# Antibody Fv substitutions against a bacterial DUF4258 domain-containing protein

Target sequence: MFVNFRIVYNFNVELEIEFKVKSKLGKLISTTRGYWKIITEIKHPTIKGKQKLVMQALVDSGIIKRSSKDRDVYLYYHKLADKFLCVVTKHENGTGFLITAYFTSRIKEGDIVWTK

Starting Fv, each chain numbered sequentially: VH: DVQLQESGPSLVKPSQTLSLTCSVTGDSITSGDWSWIRKFPGNRLEYMGYVRSDGGAIYNPSLKSRISITRDTSKNQYYLDLNSVTTEDTATYYCANRSLDYWGQGTLVTVSA VL: DIVLTQSPATLSVTPGNSVSLSCRASQSIDPLVHWYQQKSHESPRLLIKFAMIRESGIPSRFSGSGSGTDFTLSINSVETEDFGMYFCQQRFRDIYTFGGGTKLEIK

Here is the predicted structure of the unmutated complex.
Amino acid sequence: MFVNFRIVYNFNVELEIEFKVKSKLGKLISTTRGYWKIITEIKHPTIKGKQKLVMQALVDSGIIKRSSKDRDVYLYYHKLADKFLCVVTKHENGTGFLITAYFTSRIKEGDIVWTK
Amino acid sequence: DVQLQESGPSLVKPSQTLSLTCSVTGDSITSGDWSWIRKFPGNRLEYMGYVRSDGGAIYNPSLKSRISITRDTSKNQYYLDLNSVTTEDTATYYCANRSLDYWGQGTLVTVSA
Amino acid sequence: DIVLTQSPATLSVTPGNSVSLSCRASQSIDPLVHWYQQKSHESPRLLIKFAMIRESGIPSRFSGSGSGTDFTLSINSVETEDFGMYFCQQRFRDIYTFGGGTKLEIK
Repeated sequence: MFVNFRIVYNFNVELEIEFKVKSKLGKLISTTRGYWKIITEIKHPTIKGKQKLVMQALVDSGIIKRSSKDRDVYLYYHKLADKFLCVVTKHENGTGFLITAYFTSRIKEGDIVWTK
Repeated sequence: DVQLQESGPSLVKPSQTLSLTCSVTGDSITSGDWSWIRKFPGNRLEYMGYVRSDGGAIYNPSLKSRISITRDTSKNQYYLDLNSVTTEDTATYYCANRSLDYWGQGTLVTVSA
Repeated sequence: DIVLTQSPATLSVTPGNSVSLSCRASQSIDPLVHWYQQKSHESPRLLIKFAMIRESGIPSRFSGSGSGTDFTLSINSVETEDFGMYFCQQRFRDIYTFGGGTKLEIK
């Protein structure tokens, strides 16, 4: 129905998927354009322009830990020259959603899920 | 597809233990985490807790002294036991997976003398 | 504890009009908010996950938005099958909590 699709496309473009990638743990991780803007413009501006690096961390992190506060939350640590990129996700069933991403010099304590 | 179905008594007397069973088909209960939720007569929902794939359980602090969630992997069932019930425990009880995208149909349990 | 306050408690609407339902959290929890619909004699139905993502099979007239502590469920051009209860839910902590709900009813 072209009229119905036209009405749908008049909605907020921020609901569109910014990226979707299968993580090292086999979960399909996604985020929306609107939420990616919140991360990169408000929560962690240092991640602006680093989308490909975030996606790479999800696919090929050297250390993945499970949050001690929420069993469904995972921290993907991707080593860089002098720091880590930490990508935090919430997994549900076979999928997941990006919670946040940031650079850090330390790895939080938690259960190790995967290491190289 | 995963299907969940609650069973158990519809009437429980005050001070007794409310015991419910959730039967799961279409998946093994050892492959995921499984929840109990209740809806009170005023449409308020309360997440009661869940049993983990490793057999441990996590409970809502408001219930932790009275609640037990256990499972029987050979029957593919998990259970709710709520001790020392009062009329304030009258509610529709739902079982659901941890993600809450699969729910049972719900069972009304009335606590009355 | 994370408290979710939904407003209004009841919203009367004529079919065809659009509405917005509010959920306010006692602390920042974005994006870990889900929205559920519950019609009479039915189990809750997941509508929106992670504040903004429509669940598979949910009509496009439903959308979610918000960040920080303020979240909104929007229904564009309400249909008669949309009447019922709507709940927001936080998934920021291991034990979930629900808002008190908004009843959407025919005007």

All structures and outcomes here reflect computational prediction, not experimental measurement.

## Heavy-chain R52->Y

This candidate comes out ahead of the starting design in the prediction. In CDR-H2, arginine lies against target R71, pairing like charges. Tyrosine keeps the contact, presumably without the repulsion. Heavy-chain R98 also gains a salt bridge to target D70, and light-chain Y96 a hydrogen bond to target K90. The substitution is carried forward.

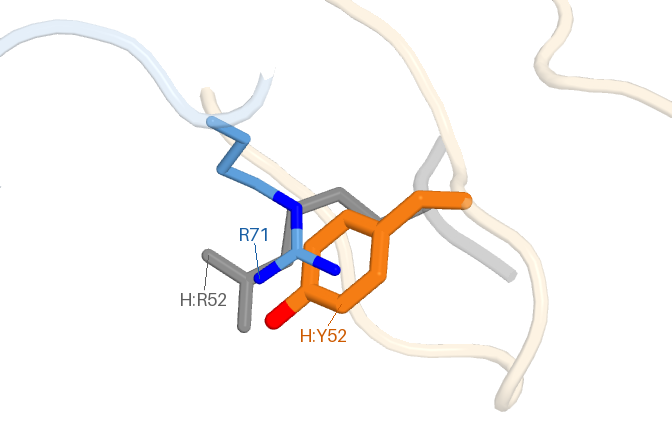
Heavy-chain R52->Y beside target R71, with the old side chain gray, the new one orange and target residues blue. Here and below, any dashes link polar atoms that lie close in one sampled model; some don't hold up in repeat predictions, and the text doesn't count them.

## Light-chain F50->K

Lysine here is predicted to be very harmful. The CDR-L2 phenylalanine rests against target K90 and F97, whereas lysine reaches only F97, and the salt bridge from light-chain R91 to target E92 disappears. A flexible, charged side chain probably replaces the ring poorly.

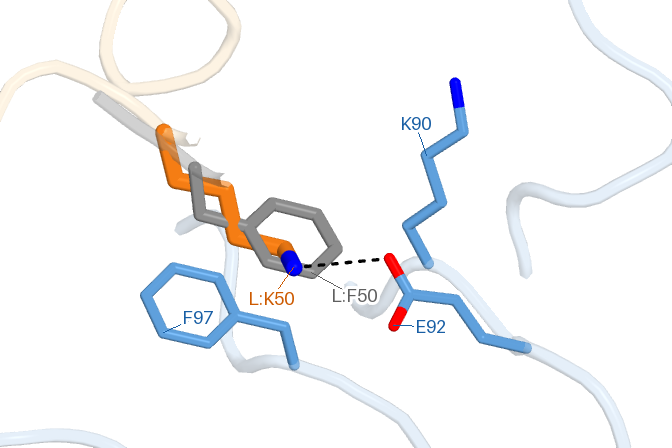
Light-chain F50->K with target K90, E92 and F97.

## Heavy-chain R98->A and light-chain D94->R

The pair is computed to be unfavorable. Alanine in CDR-H3 gives up salt bridges to target D70 and D72. In CDR-L3, arginine removes a like-charge pairing with target D70 but only grazes that loop, losing the backbone hydrogen bond to target K69. Either loss could matter.

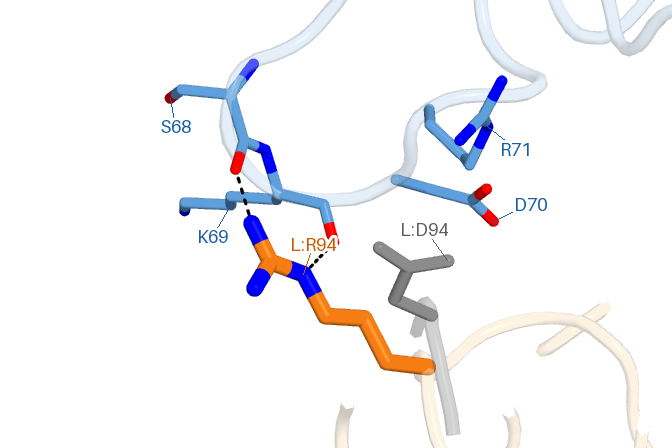
Light-chain D94->R with target K69, D70 and R71.

## Heavy-chain A57->T and light-chain R93->G

This candidate falls behind the best design so far in the prediction. Neither residue at heavy-chain 57 makes steady target contact. Glycine removes a positive charge near target K69, but also the packing there, and may loosen CDR-L3. Nearby, light-chain Y96 loses its hydrogen bond to target K90.

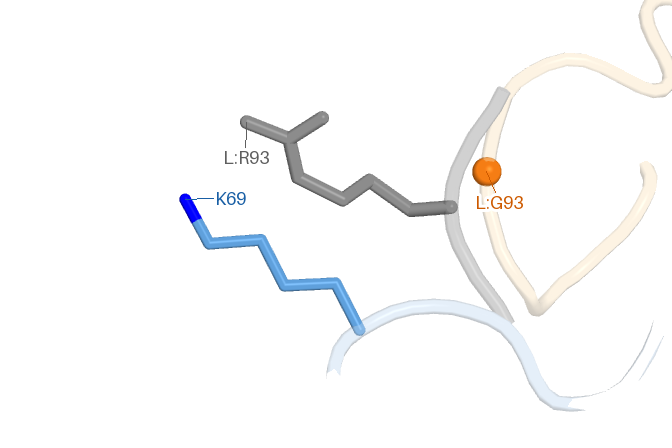
Light-chain R93->G beside target K69.

## Heavy-chain Y52->R and light-chain P31->I

A much weaker binder is expected, and the model cannot place it reliably. Arginine restores the charge previously seen beside target R71, while isoleucine replaces a CDR-L1 proline nestled against target Y35 and F97. The starting design docks with that arginine, which casts suspicion on losing the rigid proline.

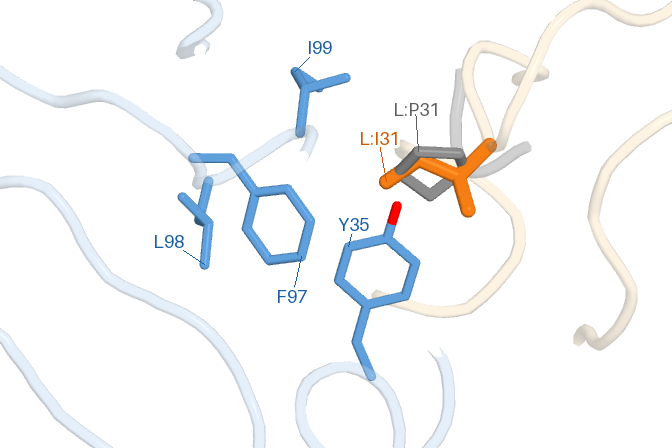
Light-chain P31->I with target Y35, F97 and I99.

## Light-chain R54->L and Y96->H

Together these are predicted to be harmless, though without benefit, and are not kept. Light-chain R54 only brushes target F11, so leucine forfeits little. Histidine retains the tyrosine's hydrogen bond to target K90 but not that to D72. A new bond from light-chain D94 to the backbone of target R71 may compensate.

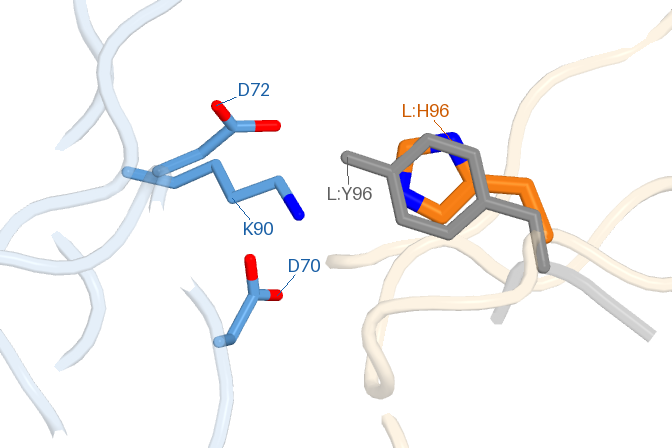
Light-chain Y96->H with target D70, D72 and K90.

## Heavy-chain Y52->V and N97->Y

The candidate comes out behind in the prediction. Valine still contacts target R71, and the CDR-H3 tyrosine lies against target N93, which asparagine scarcely reached. However, heavy-chain R98 loses its salt bridge to target D70, and light-chain Y96 its bond to target K90. Neither substitution can be singled out.

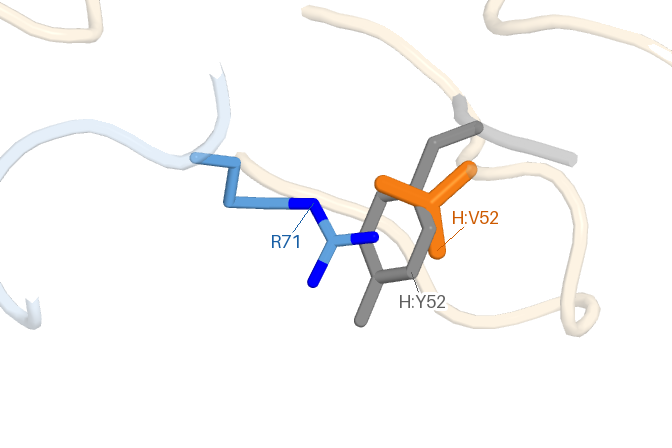
Heavy-chain Y52->V beside target R71.

## Light-chain R91->K

Lysine is computed to be neutral and is not adopted. Like the CDR-L3 arginine, it forms a backbone hydrogen bond with target K90 and a salt bridge with E92. Either basic residue appears to serve, although light-chain Y96 loses its bond to target K90.

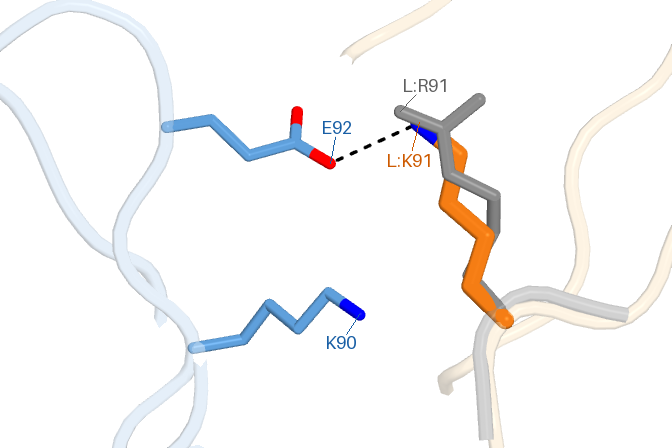
Light-chain R91->K with target K90 and E92.

## Heavy-chain Y52->S and light-chain I53->L

This pair is predicted to be helpful and joins the best design so far. Serine hardly reaches target R71. Leucine in CDR-L2 keeps contact with target F97 but leaves T32, while light-chain M52 gains contact with target G34. The links from heavy-chain R98 to target D70 and light-chain Y96 to target K90 lapse, so the contacts do not readily explain the gain.

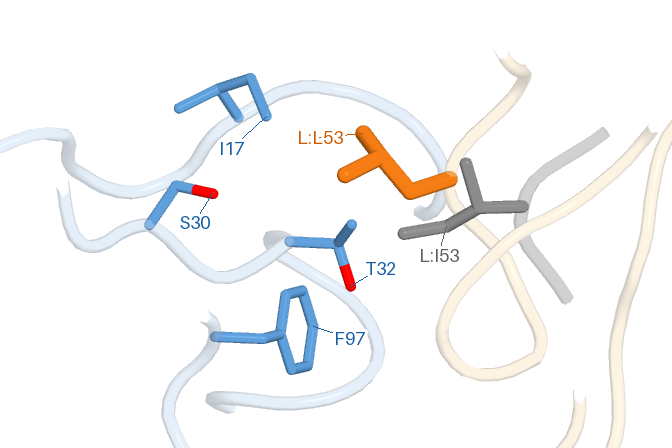
Light-chain I53->L with target I17, T32 and F97.

## Heavy-chain R98->N and light-chain L32->M

The prediction puts this candidate far behind. Asparagine cannot maintain the salt bridge to target D72, while methionine in CDR-L1 preserves leucine's contacts with target K90 and I99. Light-chain H34 loses its hydrogen bond to target E92, and new bonds from light-chain Y96 do not rescue the design. The lost charge is a plausible but unisolated cause.

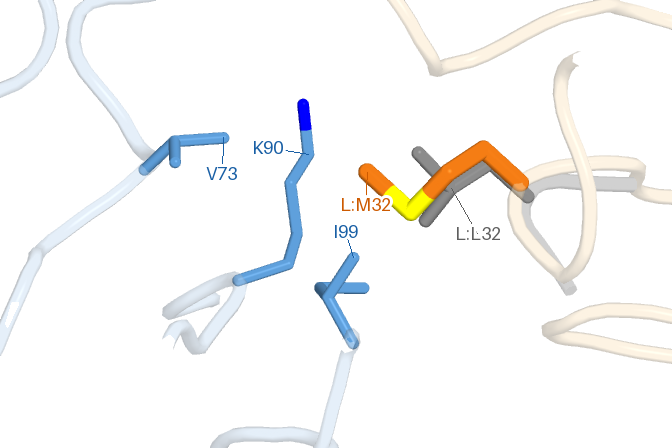
Light-chain L32->M with target V73, K90 and I99.

## Light-chain L53->Y and R54->Y

The two tyrosines are computed to be strongly unfavorable. The first extends contact from target F97 to I17 and T32, and the second reaches target L15, where arginine had no steady partner. Yet the bond between light-chain H34 and target E92 breaks. Extra bulk in CDR-L2 may disturb the neighboring fit.

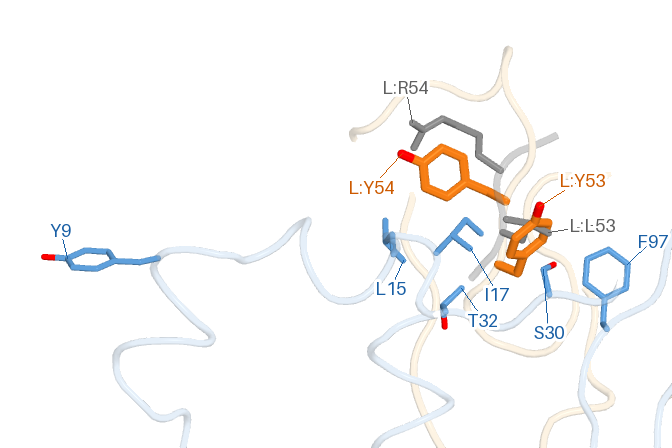
Light-chain L53->Y and R54->Y with target L15, I17, T32 and F97.

## Light-chain D30->E and P31->I

This candidate is expected to be a far weaker binder, with no dependable docking. The original aspartate holds target K43 through a salt bridge and a backbone hydrogen bond, and the proline meets target Y35 and F97. Glutamate conserves the charge, so suspicion again falls on replacing proline, though the longer acid could contribute.

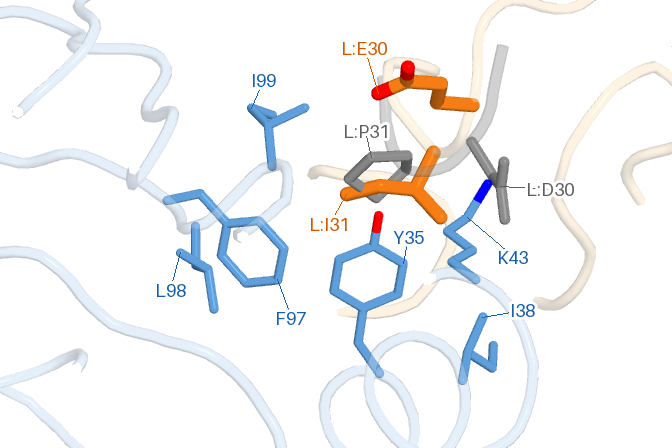
Light-chain D30->E and P31->I with target Y35, K43 and F97.

## Heavy-chain R98->Y and light-chain H34->F

These substitutions are predicted to be severely harmful, leaving the binding arrangement uncertain. Tyrosine lacks the charge that paired with target D72, and phenylalanine cannot reproduce the CDR-L1 histidine's hydrogen bond to target E92. Both acids thus lose a partner at once.

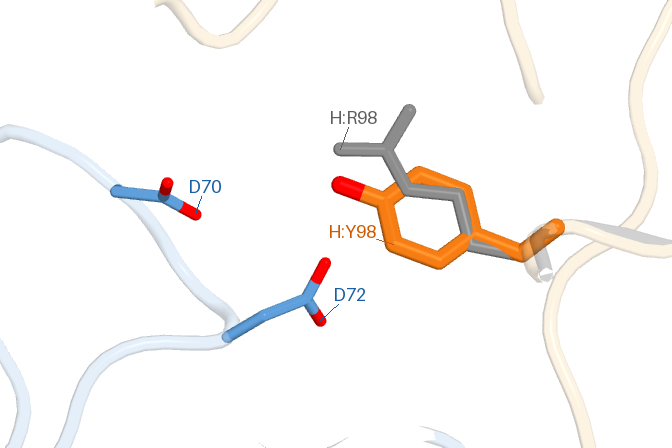
Heavy-chain R98->Y, laid onto the earlier design's pose, with target D70 and D72.

## Light-chain F50->H

Histidine comes out far behind in the prediction. It keeps contact with target F97 and hydrogen-bonds to E92, but phenylalanine's packing against target K90 and E92 is lost, as is the bond from light-chain H34 to target E92. A smaller, polar ring seems insufficient here.

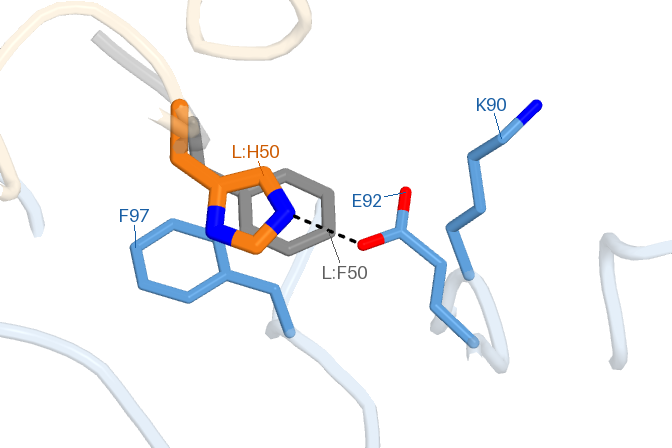
Light-chain F50->H with target K90, E92 and F97.

## Heavy-chain S99->R and light-chain F50->E

The combination is computed to be highly unfavorable and yields no trustworthy complex. Bulky arginine replaces a CDR-H3 serine hydrogen-bonded to target N93. Glutamate removes the ring lying against target K90, E92 and F97, and would bring a like charge near E92. Either change could be disruptive.

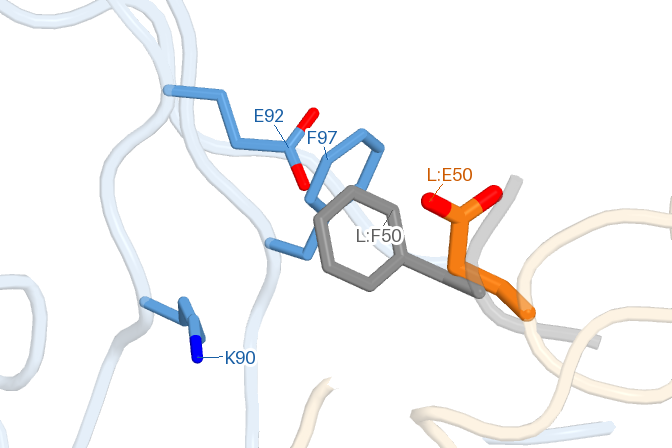
Light-chain F50->E with target K90, E92 and F97.

## Light-chain P31->V and F50->L

Much weaker binding is expected, again without a reliable placement. Both replacements are hydrophobic, but they remove the rings that meet target F97 and its neighbors Y35, K90 and E92. Shape probably matters alongside hydrophobicity, although the two effects are not separated.

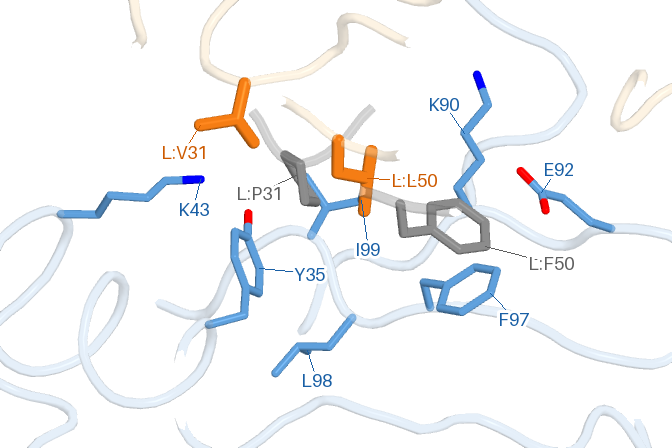
Light-chain P31->V and F50->L with target Y35, K90, E92 and F97.

## Light-chain R91->Y

Tyrosine is predicted to be very harmful. The backbone bond to target K90 survives, but the salt bridge to E92 becomes a hydrogen bond. The Fv shifts, light-chain K49 pairs with target E92, and the bonds from heavy-chain S99 to target N93 and light-chain H34 to target E92 break. Since lysine was tolerated, this position likely needs a slender, positive side chain.

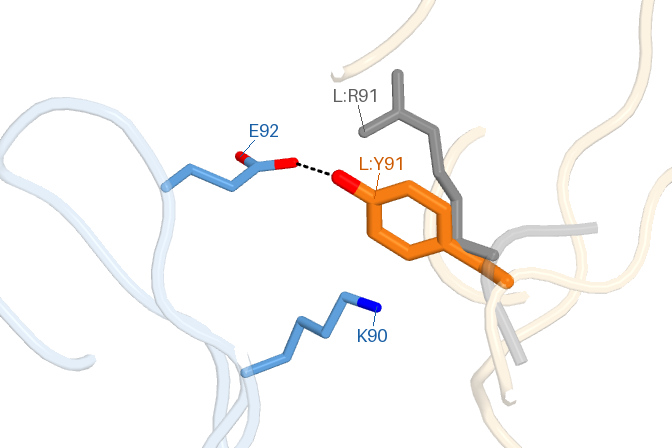
Light-chain R91->Y with target K90 and E92.

## Heavy-chain Y50->F and L100->Q

This candidate comes out ahead in the prediction and is kept. In CDR-H2, phenylalanine settles against target R71, which tyrosine only skimmed. Neither residue at heavy-chain 100 contacts the target steadily. Light-chain P31 gains contact with target I99, and light-chain Y96 hydrogen-bonds to target D72 and K90. Closer seating may explain the gain, but neither substitution is tested alone.

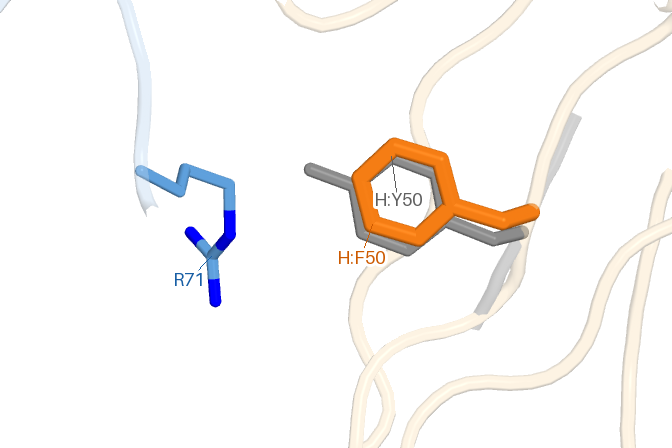
Heavy-chain Y50->F beside target R71.

## Final design

The best design overall carries heavy-chain Y50->F, R52->S and L100->Q with light-chain I53->L. It comes out far ahead of the start in the prediction, with a confidently modelled interface.

Final sequence: VH: DVQLQESGPSLVKPSQTLSLTCSVTGDSITSGDWSWIRKFPGNRLEYMGFVSSDGGAIYNPSLKSRISITRDTSKNQYYLDLNSVTTEDTATYYCANRSQDYWGQGTLVTVSA VL: DIVLTQSPATLSVTPGNSVSLSCRASQSIDPLVHWYQQKSHESPRLLIKFAMLRESGIPSRFSGSGSGTDFTLSINSVETEDFGMYFCQQRFRDIYTFGGGTKLEIK

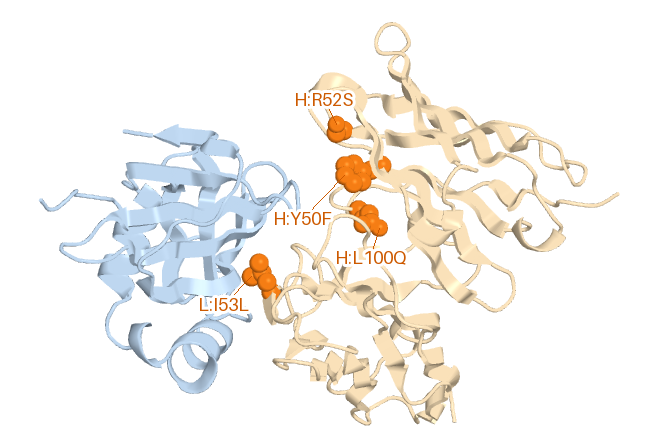
The final complex, with the target pale blue, the binder pale orange and side chains that differ from the start as orange spheres.

## What the target wants from a binder

Around target F97, the predictions favor closely fitting nonpolar residues: phenylalanine at light-chain 50, proline at 31 and leucine at 53. The evidence is most direct for light-chain F50, where lysine and histidine each fare badly alone.

Around target K90 and E92, they favor arginine or lysine at light-chain 91, with light-chain H34 hydrogen-bonding to E92. The best design also pairs light-chain D30 with target K43 and heavy-chain S99 with target N93, and sets light-chain L32 against target K90 and I99.

The target loop spanning D70 to D72 appears to suit arginine at heavy-chain 98, facing D72, and uncharged residues near R71, such as heavy-chain F50 and S52. Support for these particular residues comes from paired substitutions.

The predictions disfavor arginine facing target R71, tyrosine at light-chain 91, paired tyrosines at light-chain 53 and 54, and every tested candidate that replaces light-chain P31, light-chain F50 or heavy-chain R98. Added contacts seem not to compensate when the fit around target E92 and F97 is disturbed.